The target is a pyridoxamine 5'-phosphate oxidase N-terminal domain-containing protein from Chloroflexota, or possibly one domain of it: MNETPLEQVRAFLEAQYTLTLATRGSHGEPQAADLYYVLLDGLKMGFISAGSSRHIANIRRDPRVACTVHAMATQWRDIHGVQIEGTCAPLTGWEGMRAWARYVARFPFVLRDAPLREALQGMQLYCITPHWVRWIDNGVELGYKVEFEL

The starting design is an 89-residue minibinder: DDDDDDDEGSEKRALKIVRSLIKYLMKSKKLDGELLDALMKILEELIKKIRGIPDEEIREVAIDILELLIKGLRRLKEENEEEEEEEED

Folding the sequences together gives this model.
Amino acid sequence: MNETPLEQVRAFLEAQYTLTLATRGSHGEPQAADLYYVLLDGLKMGFISAGSSRHIANIRRDPRVACTVHAMATQWRDIHGVQIEGTCAPLTGWEGMRAWARYVARFPFVLRDAPLREALQGMQLYCITPHWVRWIDNGVELGYKVEFEL
Amino acid sequence: DDDDDDDEGSEKRALKIVRSLIKYLMKSKKLDGELLDALMKILEELIKKIRGIPDEEIREVAIDILELLIKGLRRLKEENEEEEEEEED
């Protein structure tokens, strides 16, 4: 394939559904959470969360985050995924509504289940803006990785 | 209450309409097939009206949002119909 690493990462992120988000607690301790996400322009990633959640409290204190997205692998040659460092902030306005529409298009079950809709009504959209990305793909060769900045 | 009359009044109205549609979808207790069809038709008609907005950036973003919502509603209707067929077996 003649795809660039950026194109490979974008295609991979479009095919996945969840990310693991790492945030920093009030004493510097790490915290991780799994989140559904939608891919936005520029490899930004949008997700929905309650403002009262622990990872949002952490982000409000320190917006620096890391996240990973990986595919299931049962063999070492199948290991591939993305590691990202960036910042996270609330997403509002037209961009927030576009992200919400992408979320609905990708996860229509949020509209089917009334209890889920009610739980989500008080939640907000947040955006991870990447500045550093690592692509890992053992399918190319063992330990293959490409890093780039945004 | 006259802030609606500024130069961005058309954009503000479009944003309010889209936000209201999203809020309606999230608060509805039943999204059956008949309602989903009506909502998709309403969204399609709104796209036609938005094509008349002169600001290209506003027009593109609004249409993109509405098309995404229609896609989500269509998928929801298809998934509901598949579940009903499986239950008959």

The site is a mostly helical stretch of the target from G93 to Q121, so every residue numbered above 89 here is the target's and the rest are the binder's. Its nonpolar surface includes W94, M97, W100, A101 and L111, accompanied by the positively charged R98, R102, R112 and R117. The binder meets it with helices 1 and 3 and a loop.

All structures and binding outcomes here come from computational prediction, not measurement. Each step edits the incumbent, the best design so far, and is compared with it.

## Step 1: D64T and L76F

What happens when helix 3 takes both D64T and L76F?

Result: The variant is inferior by the score and is dropped. In the starting design, D64 forms a salt bridge with target R98, and L76 rests against L111 and R112. The variant cannot be placed reliably on the target. The lost charge or the bulkier ring could be responsible.

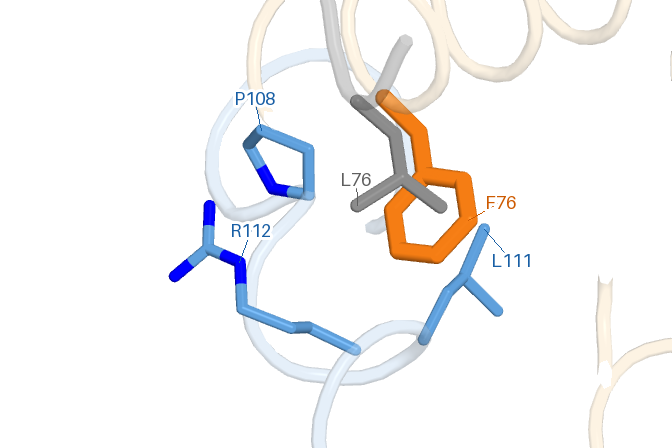
L76F beside target P108, L111 and R112, with the old side chain gray, the new one orange and target residues blue. Here and below, any dashes link polar atoms that lie close in one sampled model; the description keeps to bonds found in a majority of the models.

## Step 2: V61N and L76V

How does a smaller residue at 76 fare, with L76V joined by V61N?

Result: The prediction is about level, so the incumbent stays. N61 keeps valine's contact with target W94 and adds a hydrogen bond to R98. V76 trades L111 for P108 while staying against R112. Elsewhere, E79 gains packing against P108 and R112 and L68 leaves A105, so gains and losses may cancel.

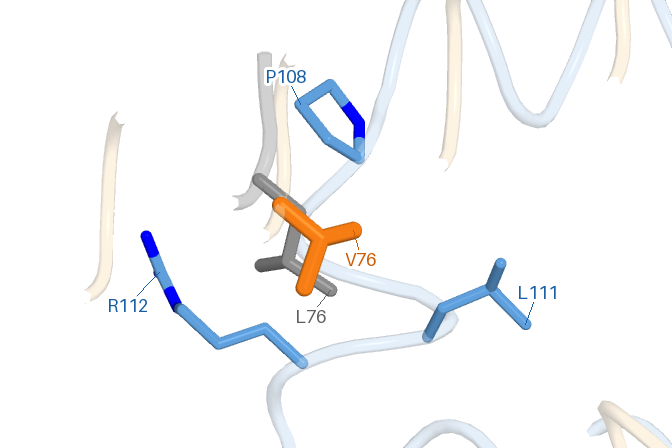
L76V with target P108, L111 and R112.

## Step 3: L73H

What does L73H, a more polar residue in helix 3, do?

Result: It comes out behind and is set aside. L73 only grazes target L111, yet the variant has no dependable placement. So slight a contact does not explain the outcome; perhaps the leucine supports the binder's own fold.

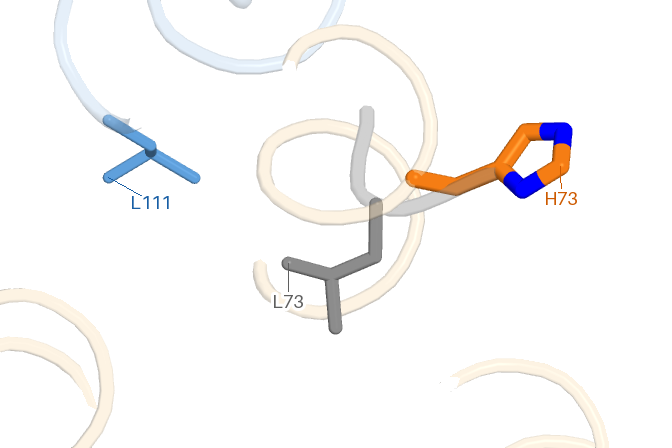
L73H near target L111, with the variant laid onto the earlier design's pose.

## Step 4: I22L and S28V

Does pairing I22L in helix 1 with S28V in the loop change anything?

Result: The score hardly moves, and neither edit is kept. Leucine lies against target W100 as isoleucine does. Residue 28 still hydrogen-bonds to R117 through its backbone, which plausibly makes the side chain less important.

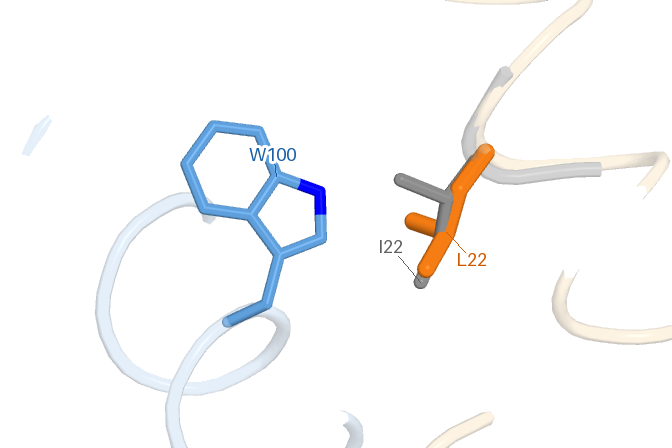
I22L next to target W100.

## Step 5: L15M and M26L

What if leucine and methionine trade places in helix 1, through L15M and M26L?

Result: The pair comes out ahead in the prediction and enters the incumbent. M15 covers target W94 and M97, as L15 does. L26 keeps a backbone hydrogen bond to Q121 but loses the one to R117, along with methionine's packing against W100, R117, L120 and Q121. The contacts do not account for the gain, and neither edit can be credited alone.

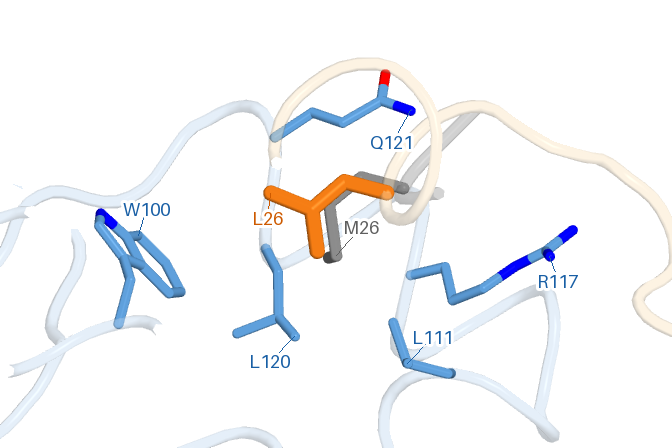
M26L among target W100, L111, R117, L120 and Q121.

## Step 6: A14V and L76V

How do two new valines, A14V and L76V, compare with this incumbent?

Result: They roughly tie with it and are not carried forward. V14 meets target W94 just as alanine does, and V76 again exchanges L111 for P108. L31 gains R117, while I22 loses M97 and L69 loses V104. Both edited positions seem to allow modest changes in nonpolar size.

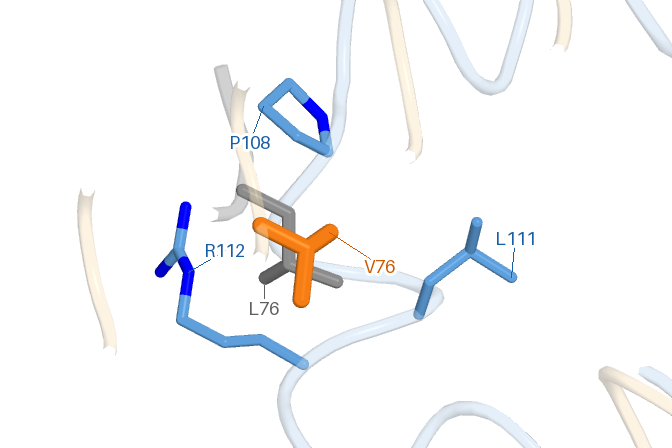
L76V alongside target P108, L111 and R112.

## Step 7: K29E

What follows from reversing a loop charge with K29E?

Result: By the score the edit is inferior, so K29 remains. Its backbone hydrogen-bonds to target R117, whereas E29 only brushes that residue. Glutamate near arginine looks attractive on paper, but the substitution may shift the loop out of hydrogen-bonding position.

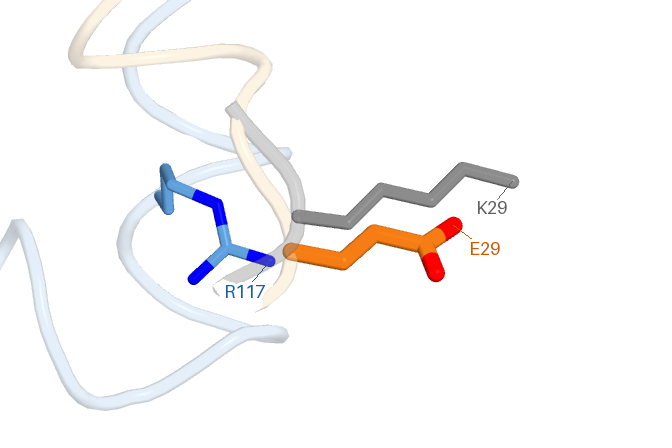
K29E beside target R117.

## Step 8: I65A

What is the effect of trimming a helix 3 side chain with I65A?

Result: The variant is far superior by the score and becomes the incumbent. I65 contacts target W94, M97, R98 and A101, and alanine keeps all but A101. L26 now settles against R117 and Q121, and L31 against R117, although L69 loses V104 and R75 loses P108. Alanine favors helices more than branched isoleucine does, and its small size may let the surfaces fit together better.

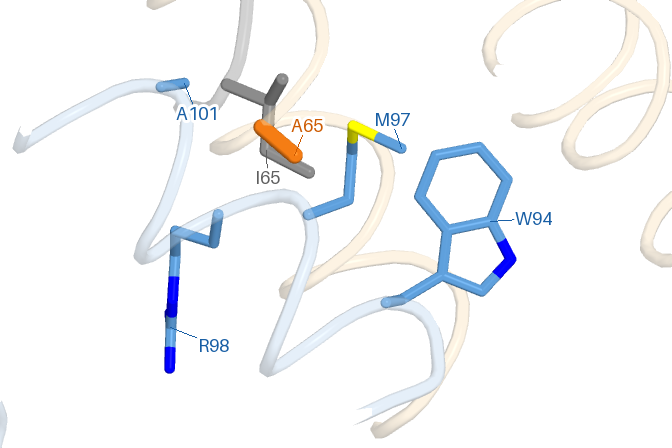
I65A facing target W94, M97, R98 and A101.

## Step 9: L25I and V61N

With A65 in place, how do L25I and V61N perform?

Result: They come out far behind and are discarded. I25 preserves the contact with target L111 and adds a backbone hydrogen bond to R117. V61 in the incumbent nestles against W94, E95 and R98, but N61 offers only a hydrogen bond to R98. That lost packing is the likelier cause, though this pair cannot establish it.

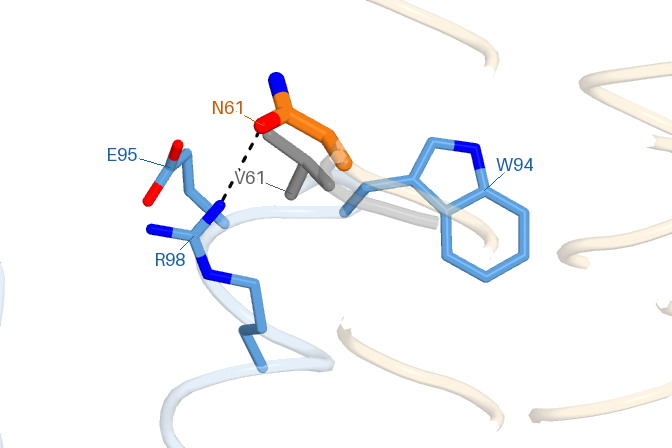
V61N with target W94, E95 and R98.

## Step 10: L68N

What does asparagine do farther along helix 3, as L68N?

Result: The two designs are about even, and L68 stays. Asparagine retains leucine's contacts with target A101 and R102 and also reaches A105. Other contacts shuffle, with L26 gaining W100 and L66 losing W94, among others. This spot, next to an arginine, appears to accept a polar side chain.

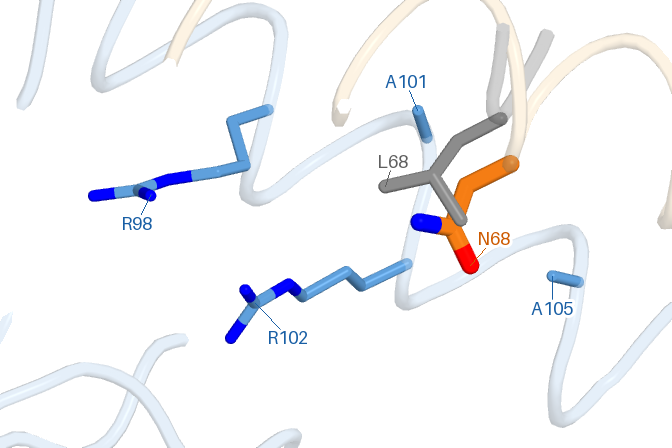
L68N near target R98, A101, R102 and A105.

## Step 11: V61N and D89Q

And if V61N is paired with D89Q, at the binder's last residue?

Result: The design is far inferior by the score, leaving the incumbent in place. Residue 89 makes no lasting target contact in either form. N61 merely skims W94 and R98, where valine packs. L76 gains L111, but suspicion again falls on position 61.

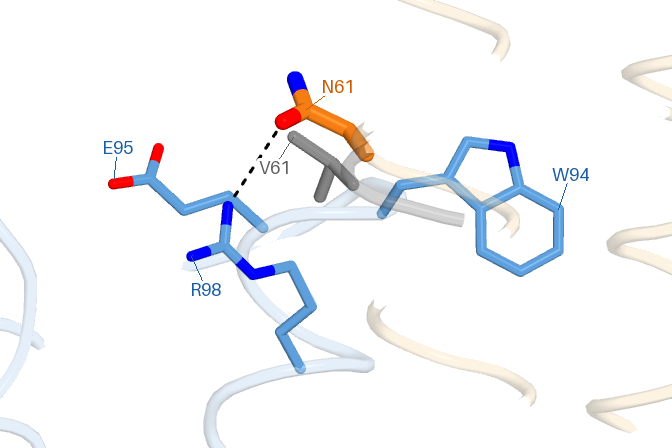
V61N beside target W94, E95 and R98.

## Step 12: I22T and L68P

How does the binder respond to I22T in helix 1 and L68P in helix 3?

Result: It falls far behind in the prediction, and both edits are dropped. I22 ordinarily covers target M97 and W100, and L68 covers A101 and R102, but no trustworthy arrangement emerges for the variant. Proline probably disrupts the helix, and threonine offers less nonpolar surface; their shares are unknown.

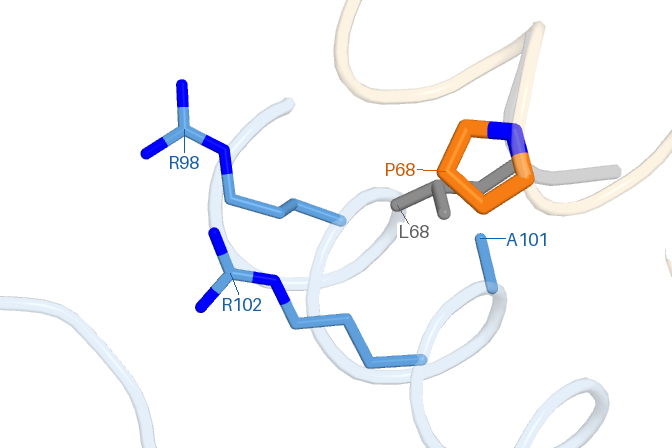
L68P with target R98, A101 and R102.

## Step 13: V61N

What does V61N do by itself?

Result: Alone, it comes out far behind, so V61 is retained. A hydrogen bond to target R98 replaces packing against W94, E95 and R98, apparently a poor exchange. Yet step 2 includes the same edit and ends level. One inference is that valine matters more once nearby I65 has shrunk to alanine, although those designs differ elsewhere too.

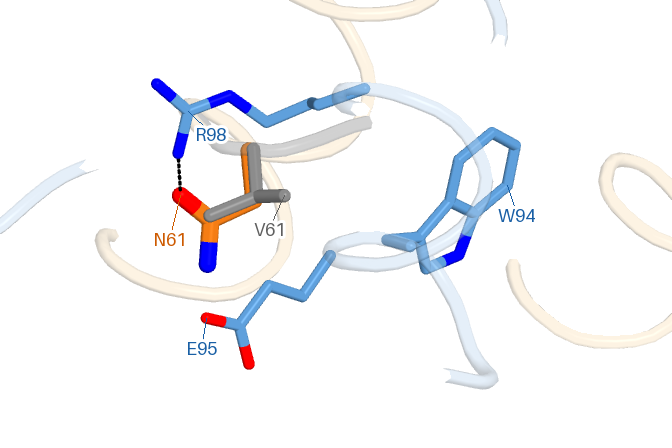
V61N facing target W94, E95 and R98.

## Step 14: R19Q and K30E

What comes of making the binder more negative with R19Q and K30E?

Result: The prediction is essentially unchanged, as is the incumbent. R19 lightly touches target G93 and M97, and Q19 only M97. E30 gives up lysine's faint contact with R117, while R75 picks up P108. These peripheral charges seem to matter little, at least when changed together.

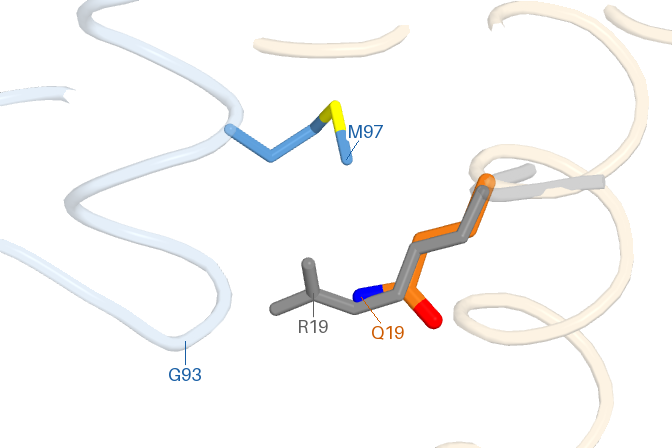
R19Q near target G93 and M97.

## Step 15: L31F

How does the loop take an aromatic ring, L31F?

Result: The edit proves inferior by the score and is not kept. Both side chains lean on target R117, but L76 loses its packing against R112 in the variant. The larger ring may nudge the binder enough to disturb helix 3.

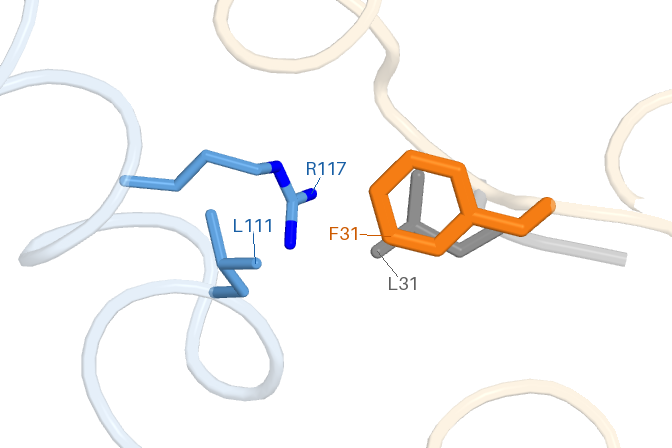
L31F beside target L111 and R117.

## Step 16: E11Y and L26E

What happens when helix 1 receives E11Y and L26E?

Result: This variant is far inferior in the prediction and is set aside. E11 packs against target W94 and hydrogen-bonds to it. L26 lies against R117, L120 and Q121, with a backbone hydrogen bond to Q121. The variant's position on the target is uncertain. Losing glutamate's bond to the indole ring or putting a charge beside L120 could each be costly.

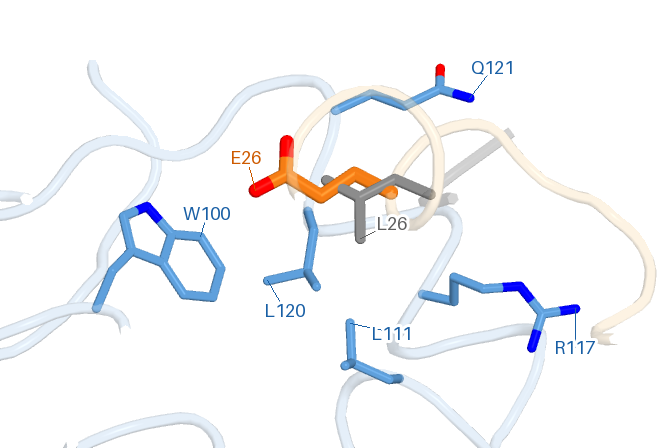
L26E among target W100, L111, R117, L120 and Q121.

## Step 17: S28Q and G72A

Where do S28Q in the loop and G72A in helix 3 leave the design?

Result: It comes out ahead, and both edits join the incumbent. Q28 keeps the backbone hydrogen bond to target R117. G72 has no persistent target contact, whereas A72 just reaches V104, A105 and L111. R75 gains P108, and E11 stops packing against W94 but keeps its hydrogen bond. Alanine may steady the helix, though neither edit is tested alone.

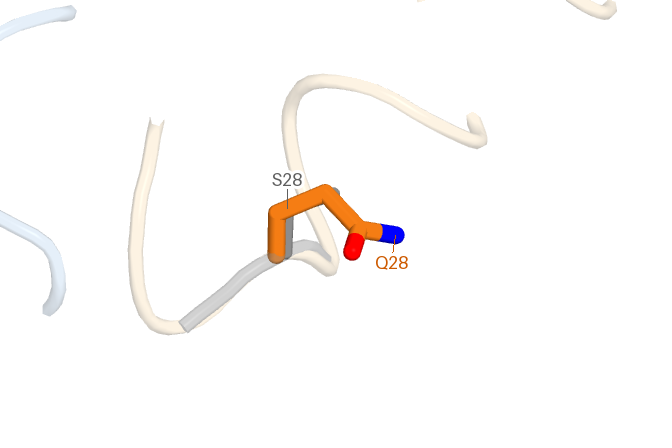
S28Q, with no target residue close enough to be drawn.

## What this target wants

The best design overall carries L15M, M26L, S28Q, I65A and G72A. It is far superior to the start by the score, and its interface is predicted with confidence.

Its sequence is: DDDDDDDEGSEKRAMKIVRSLIKYLLKQKKLDGELLDALMKILEELIKKIRGIPDEEIREVAIDALELLIKALRRLKEENEEEEEEEED

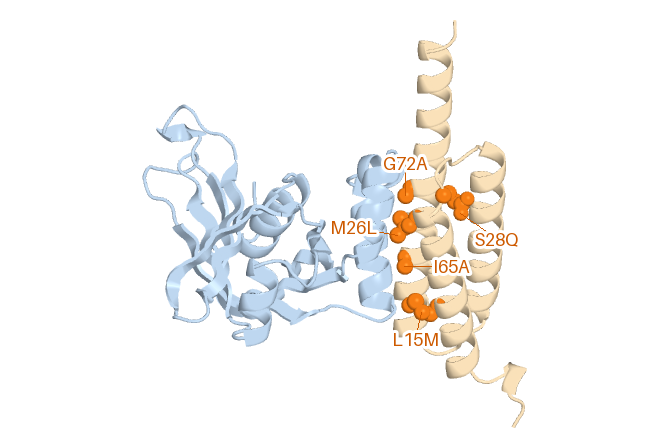
The final complex, with the target pale blue, the binder pale orange and side chains that differ from the start as orange spheres.

The predictions favor nonpolar cover around target W94 and M97, supplied by binder A14, M15, V18, V61, A62, A65 and L66, with a hydrogen bond from E11. The clearest preferences are alanine over isoleucine at 65 and, in that setting, valine over asparagine at 61. Farther along, hydrophobic I22 and L69 meet target W100, L25 and L76 meet L111, and L26 meets L120.

The favored designs also keep acidic D64 and E79 opposite target R98 and R112, and a loop whose backbone at 28 and 29 hydrogen-bonds to R117. Positions 14, 28 and 68 allow some variety.

Besides V61N alongside A65, the predictions disfavor K29E, L31F and L73H. Paired edits suggest, less firmly, avoiding proline within helix 3, a charge at 26, a bulky ring at 76, and loss of the acids at 11 and 64.